# Designing a minibinder for a Pseudomonas tail fiber assembly protein

The target is a tail fiber assembly protein from Pseudomonas.

Target sequence: MKFYGNPEQPTAIYSYEADGSADWVIPKSYVLLDEAGYNAIRAIQAAENALTPEQLIAAALADRDNLLATAALRIAPLQDAVDLDEATPEDIANLKLWKQYRIALNRLEQQTAYPTTINWPVAPN

Starting binder: QRRSISFLERLFRKQYPALFAALSKRAAEAKNKNEKKLFRALKKRARKLKKRNERIIRALARR

Folding the sequences together gives this model.
């Protein structure tokens, strides 16, 4: 099959027999597509049919909320140890790292390029 | 944390510049009026999609 574009419906792709047997029905205004032209139109079709930016941002914030839940699970026992005067120096250092991580997660929307680009903080070990 | 907004990243940072470059090149290399019209129309469609997405992202950033 060979593929044609239509300037009047630019995201439509039309296919015809490669051997030329259907060439007489191809409108003169149609444009034979090479691989790159075909791929460009398919990329636009894919973008129009993909999840909306709203849906993608919601998915990212759900990922953030999962990371916040993990951070809370790691912070809670470390904070308990501090509150009861049972924390080791390692506990105190880890607590600080996890709290810094949690703060960064809650400030994603303050990043200069948010929401176009999100620089995810890296979790402590 | 490996869950990035990959669709948005492709559309706003990676995909749109490459797509616009490819469409501009093909319009510049067009052999006839219809070919040039096609790739200019595709570029216009891509710009509309980009602007729509930017408006949505800006509205969400205000929340």

Every structure and shift in binding described here is computed, not measured.

## Round 1

Q: The template, our best design so far, is the starting binder. Its Phe7 and Leu49 touch target Ala47, Leu19 meets target Ala40 and Ile44, and Leu42 meets target Pro10, Ile41 and Ile44. Would F7G, L19W, L42K and L49E alter binding?

A: Yes, predicted binding is far weaker, and no reliable pose emerges. Putting charges against nonpolar surface is a plausible cause, though the four changes cannot be separated.

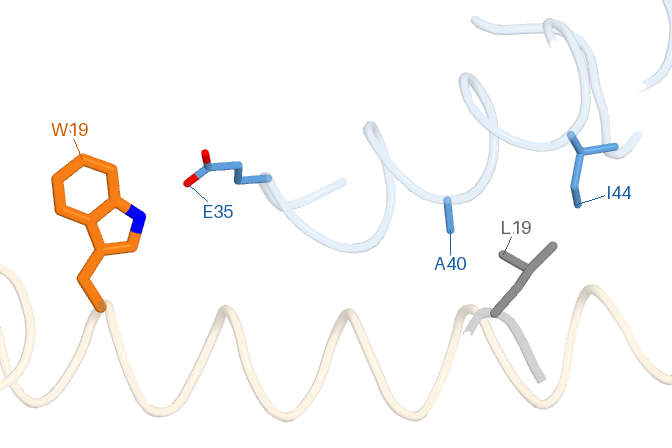
L19W overlaid on the earlier pose near target Glu35, Ala40 and Ile44, with the old side chain gray, the new orange and target residues blue. Each close-up shows one of several predicted models, with close polar atoms joined by dashes; the text counts only contacts that most of the models share.

## Round 2

Q: Binder Ile5 touches target Leu56, Leu8 touches target Pro53, Leu38 covers target Gly5, Pro7, Pro10 and Val31, and Ala61 grazes target Tyr114 and Pro115. How does a variant with I5M, L8Y, L38W and A61L compare in affinity?

A: It falls far short in the prediction. Trp38 reaches target Leu33 and Ile41 and hydrogen-bonds to the Pro10 backbone, but the binder shifts and Leu19 leaves target Ile44. The added bulk may disturb the fit.

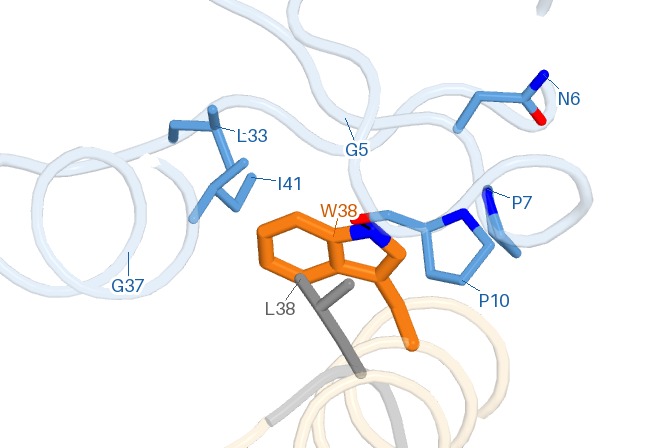
L38W with target Gly5, Pro7, Pro10, Leu33 and Ile41.

## Round 3

Q: Binder Leu60 only brushes target Pro53, Glu54 and Ile57. Does L60F hold on more tightly?

A: Seemingly not; its predicted grip stays similar. Phe60 rests against target Ile57 and Pro115, but this peripheral packing apparently adds little.

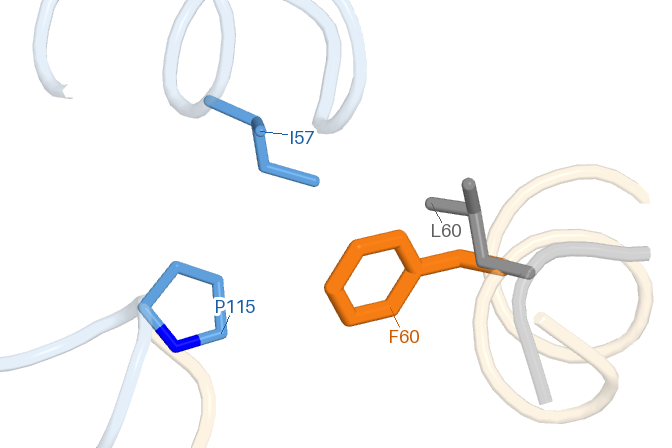
L60F in the new pose, with target Ile57 and Pro115.

## Round 4

Q: Binder Leu42, on the second helix, sits against target Pro10, Ile41 and Ile44. Would L42D make any difference?

A: Yes, modelled binding is far weaker, with no dependable pose. Aspartate probably pays to shed its water and finds no charged partner among these nonpolar side chains.

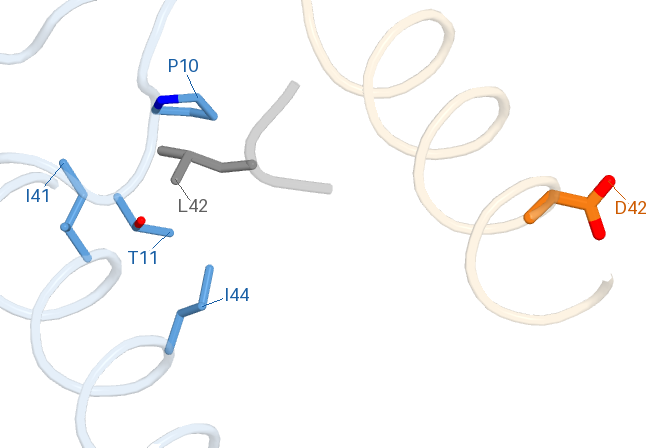
L42D overlaid on the earlier pose, with target Pro10, Ile41 and Ile44.

## Round 5

Q: Binder Phe12, on the first helix, has no lasting target contact. Where does F12Y stand against the template?

A: It matches closely in predicted affinity. Tyr12 also stays free of the target, so its hydroxyl likely has nothing to offer there.

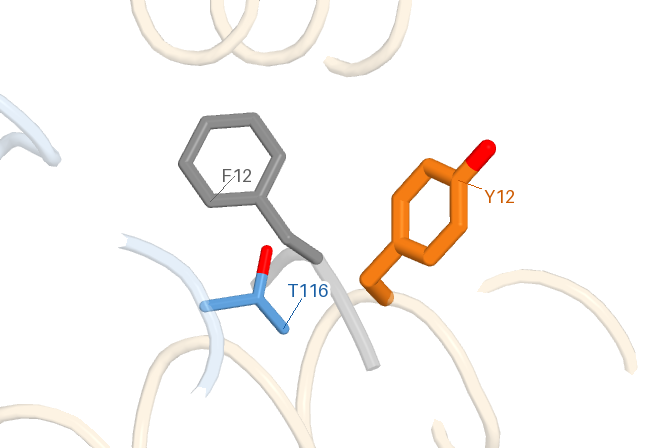
F12Y with target Thr116.

## Round 6

Q: Binder Arg3 forms a salt bridge with target Asp63, Asn34 touches target Ser29, Leu42 occupies its nonpolar patch, and Ala61 is marginal. Do R3A, N34Q, L42Y and A61M tighten the hold?

A: Seemingly not; the predicted grip loosens greatly. The pose moves and the salt bridge disappears. Tyr42 keeps leucine's partners but may be too large; either that or the lost charge could contribute.

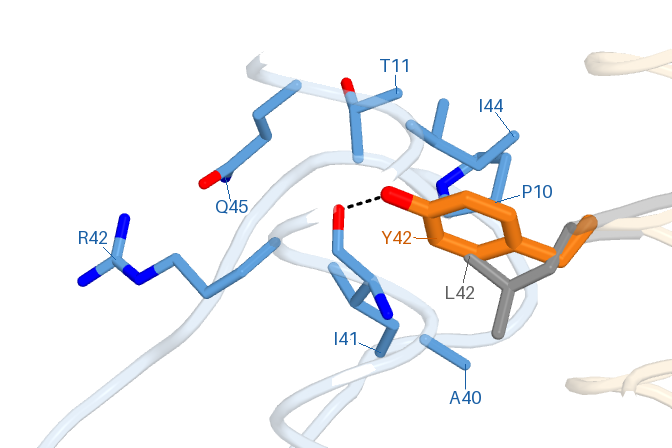
L42Y in the new pose, with target Pro10, Ile41 and Ile44.

## Round 7

Q: Binder Gln1 is free, Glu35 touches target Val31, Phe39 lies on target Gly37, and Ile56 meets target Pro53 and Glu54. Would Q1N, E35I, F39L and I56V affect binding?

A: No, predicted binding is essentially unchanged. The binder shifts: Leu39 loses contact, Val56 finds target Leu51 and Ala59, and new hydrogen bonds reach the target backbone. Gains and losses may cancel.

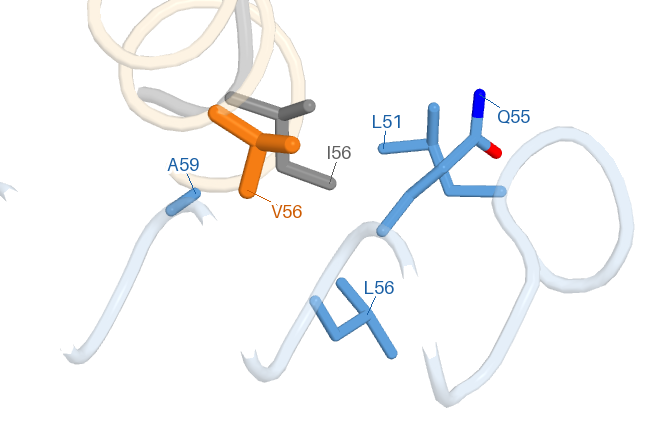
I56V in the new pose, with target Leu51 and Ala59.

## Round 8

Q: Binder Gln1, Glu9 and Asn53 make no steady contacts, while Leu38 covers the target loop around Pro7. How does the Q1N, E9Q, L38P and N53R variant compare?

A: Its computed affinity falls far short, and its placement is uncertain. L38P is the likeliest cause, since proline interrupts a helix's hydrogen bonds and has less reach than leucine.

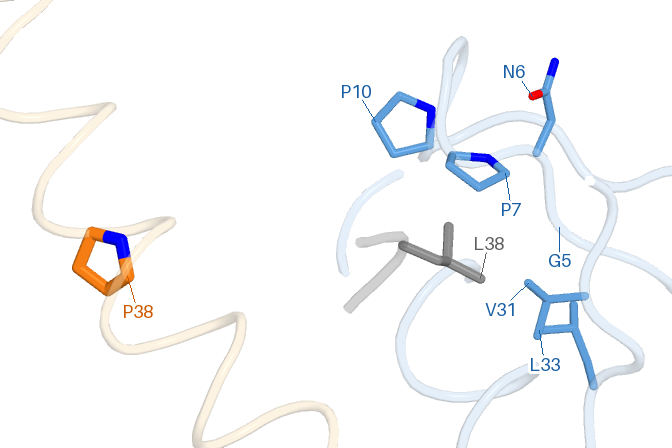
L38P overlaid on the earlier pose, with target Gly5, Pro7, Pro10 and Val31.

## Round 9

Q: Binder Leu8 touches target Pro53, Arg26 pairs with target Asp34, and Leu38 and Leu42 flank target Pro10. Do L8R, R26Y, L38K and L42I strengthen the grip?

A: Seemingly not; the predicted grip is far looser, with no trustworthy pose. Two nonpolar contacts become charged and a salt bridge partner goes, so the milder L42I cannot be judged.

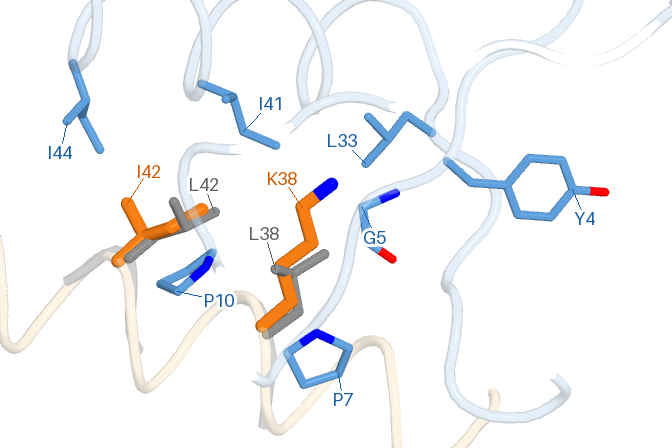
L38K and L42I overlaid on the earlier pose, with target Pro7, Pro10, Ile41 and Ile44.

## Round 10

Q: Binder Leu23 leans on target Ala40. Would L23K bind any differently?

A: Yes, more weakly, by prediction. Lys23 makes no steady contact, the pose moves, and neighboring Leu19 also leaves target Ala40. Leucine probably helps seat the first helix on this nonpolar spot.

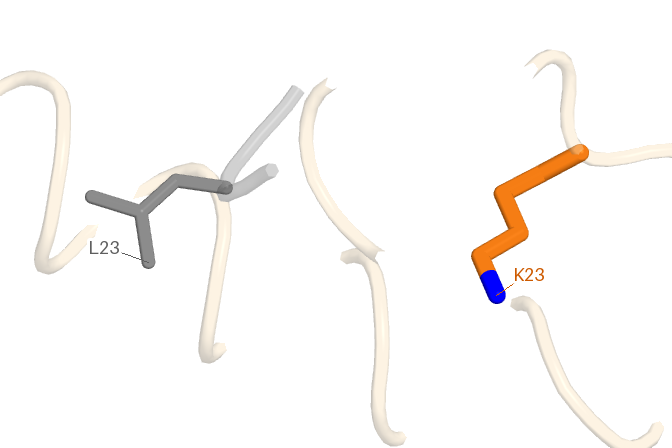
L23K in the new pose, with no target residue close enough to draw.

## Round 11

Q: Binder Gln1 and Glu9 are free, and Leu60 and Ala61 only skim the target. How do Q1V, E9L, L60I and A61L measure up?

A: Expected affinity stays close to the template's. In a shifted pose Ile60 meets target Pro53, while Leu9 and Leu61 find no partner. Hydrophobicity seems of little use away from the main interface.

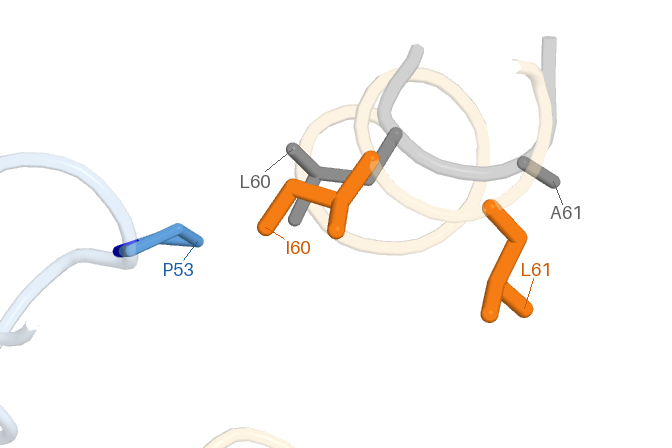
L60I and A61L in the new pose, with target Pro53.

## Round 12

Q: Binder Ile5 touches target Leu56, Arg26 pairs with target Asp34, Glu35 touches target Val31, and Ile57 grazes target Pro53. Do I5G, R26Y, E35Q and I57V hold more tightly?

A: Seemingly not; the modelled grip loosens. Tyr26 lies across target Ala36, Gly37 and Ala40, but its salt bridge is gone, as is binder Lys37's with target Glu8. Binder Glu29 also approaches target Asp34, so poorer charge matching may be responsible.

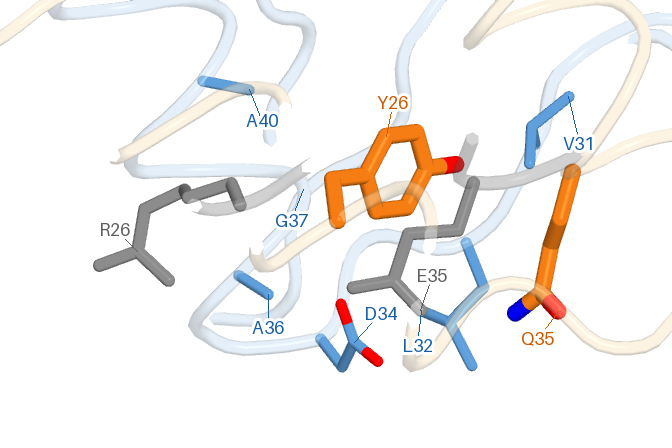
R26Y and E35Q with target Val31, Asp34, Ala36, Gly37 and Ala40.

## Round 13

Q: Binder Ala61 lightly brushes target Tyr114 and Pro115. Would A61L alone alter binding?

A: No, the prediction is essentially the same. Leu61 has no steady partner, which suggests this change contributed little to the drop in round 2.

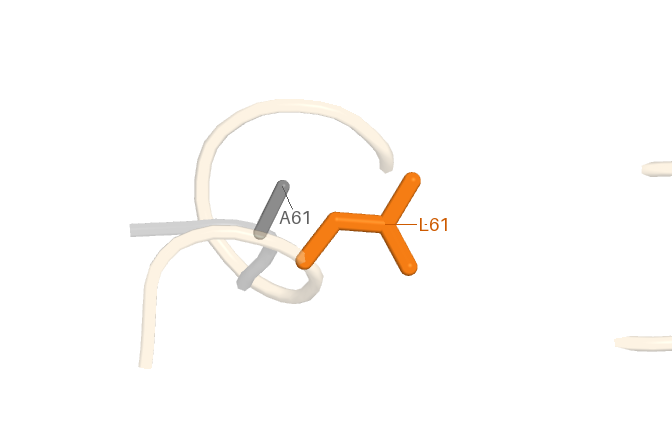
A61L in the new pose, with no target residue close enough to draw.

## Round 14

Q: Binder Gln15 grazes target Ala43, Arg26 pairs with target Asp34, Phe39 covers target Gly37, and Ala41 touches target Pro10. How do Q15N, R26Q, F39T and A41L compare with the template?

A: They fall far short in predicted affinity, and no convincing pose forms. A lost charge, a lost ring and crowding at target Pro10 are all possible reasons.

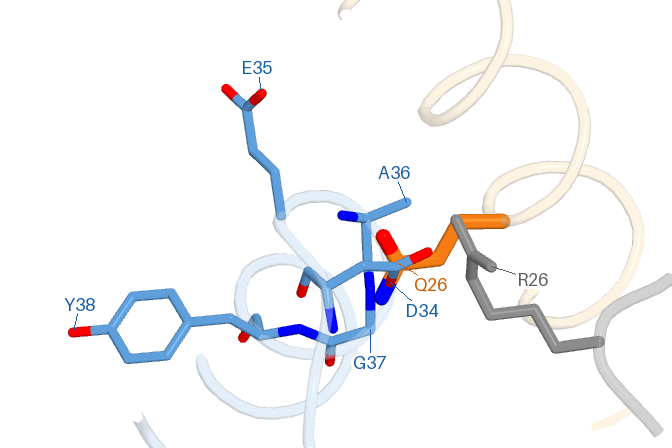
R26Q overlaid on the earlier pose, with target Asp34, Ala36 and Gly37.

## Round 15

Q: Binder Phe39 lies on Gly37 in a target helix. Does F39Y hold on more tightly?

A: Seemingly yes, by prediction, and it becomes the template. Tyr39 still covers the glycine, whose lack of a side chain leaves room for a ring, and binder Arg45 now packs against target Glu48. No hydrogen bond appears for the hydroxyl, so the contacts explain the gain only partly.

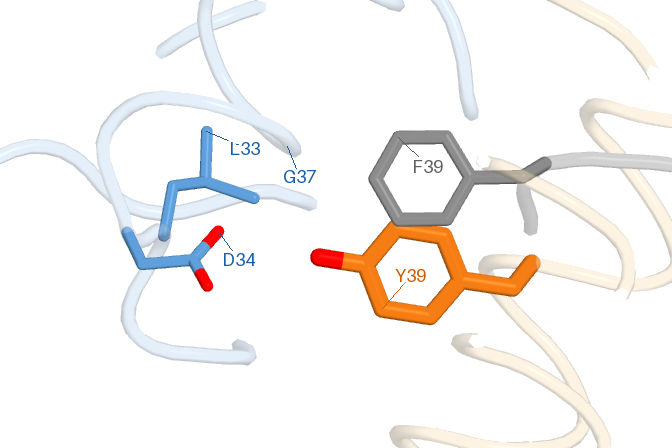
F39Y with target Leu33, Asp34 and Gly37.

## Round 16

Q: In the new template, Glu9 grazes target Thr116, Glu35 touches target Val31, Leu49 spans target Ile44, Ala47 and Glu48, and Leu60 meets target Pro53 and Ile57. Would E9I, E35Y, L49F and L60V affect binding?

A: Yes, computed binding is weaker. Phe49 keeps only target Ala47, and binder Arg45 stops packing against target Thr11 and Glu48. The ring may fit poorly here, though it is not tested alone.

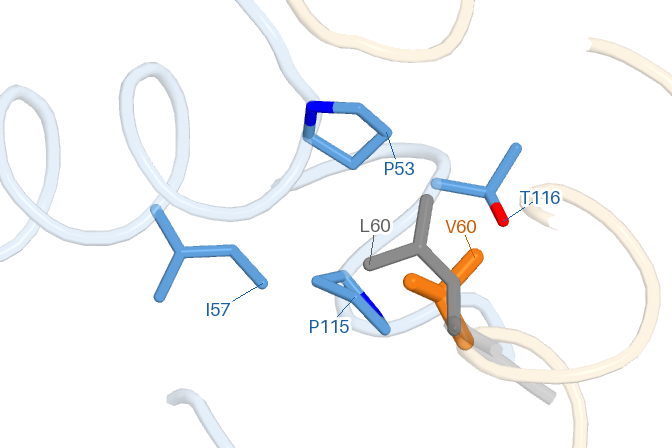
L60V with target Pro53, Ile57 and Pro115.

## Round 17

Q: Binder Gln1 and Phe12 are free, Ser6 hydrogen-bonds to target Thr116 and Thr117, and Leu49 spans target Ile44, Ala47 and Glu48. How does the Q1S, S6R, F12V and L49I variant compare?

A: It outperforms the template in predicted affinity, and all four changes carry forward. Arg6 gives up those hydrogen bonds, while Ile49 retains target Ala47 and Glu48. The binder resettles, bringing Leu8 to target Leu51, Leu42 to target Thr11 and Asn53 to the backbone of target Ala47. This seating may explain the gain, which no single change can claim.

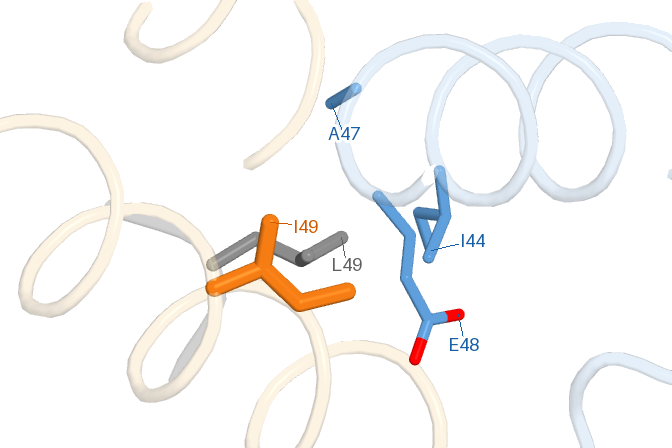
L49I in the new pose, with target Ile44, Ala47 and Glu48.

## Round 18

Q: Binder Leu23 now grazes target Ala40 and Ile44, Tyr39 covers target Gly37, Leu42 meets target Pro10, Thr11, Ile41 and Ile44, and Ala59 touches the target's own Ala59. Do L23F, Y39F, L42P and A59K tighten the grip?

A: Seemingly not; the predicted grip loosens greatly. Pro42 keeps only target Pro10, and binder Arg52, Asn53 and Arg55 lose polar contacts. Proline probably distorts the helix, and undoing F39Y may add to the cost.

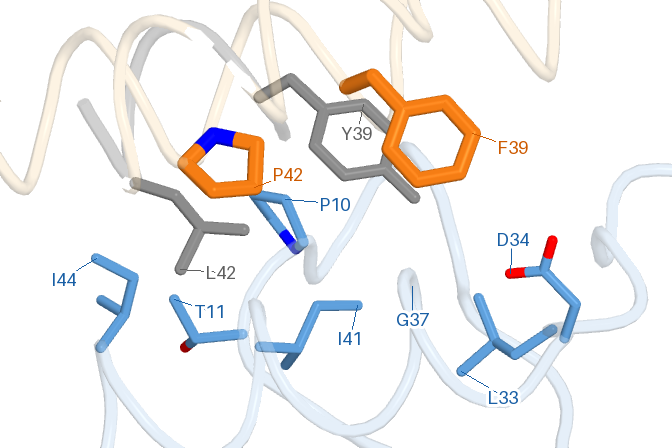
L42P and Y39F with target Pro10, Gly37, Ile41 and Ile44.

## Round 19

Q: Binder Ser1 brushes target Gln55, Leu19 and Leu42 share target Ile44, and Ile49 meets target Ala47 and Glu48. Would S1V, L19N, L42K and I49N bind differently?

A: Yes, far more weakly in the prediction, with no settled pose. Three nonpolar contacts turn polar or charged, likely undoing the packing along the target helix.

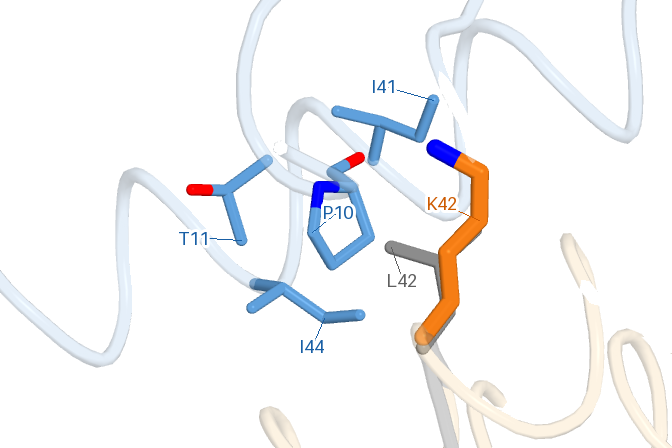
L42K overlaid on the earlier pose, with target Pro10, Thr11, Ile41 and Ile44.

## What the target wants

The best design comes from round 17. It carries Q1S, S6R, F12V, F39Y and L49I, and is predicted to bind more strongly than the starting binder.

Final binder: SRRSIRFLERLVRKQYPALFAALSKRAAEAKNKNEKKLYRALKKRARKIKKRNERIIRALARR

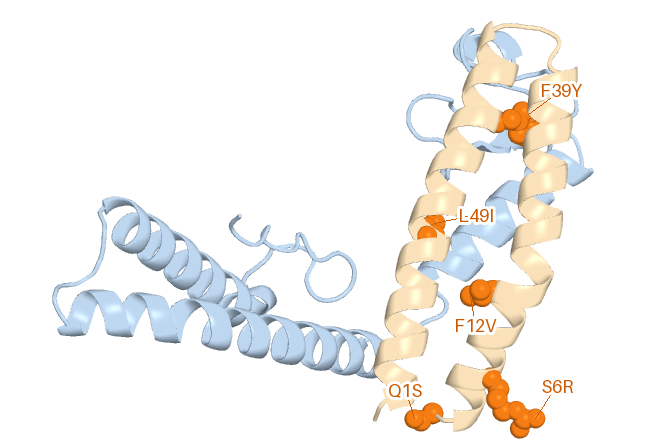
The final complex, with the target pale blue, the binder pale orange and the changed side chains as orange spheres.

The predictions favor a core of medium-sized nonpolar side chains: binder Leu42 against target Pro10, Ile41 and Ile44, Leu38 on the target loop around Pro7, and Leu19 on target Ala40 and Ile44, supported by Leu23. Beside these, they favor tyrosine at binder position 39 over target Gly37, and leucine or isoleucine at 49 against target Ala47. Single changes support the choices at 23, 39 and 42; the rest are inferred from combinations.

Around that core, the modelled binder places positive charges opposite target acids: Arg26 with Asp34, Lys37 with Glu8, Arg45 with Glu48, and Arg55 and Arg62 with Asp63. Binder positions 1, 12, 60 and 61 appear tolerant. The predictions argue against charges in the nonpolar core, proline in the second helix, large rings at 38 or 42, and giving up Arg26.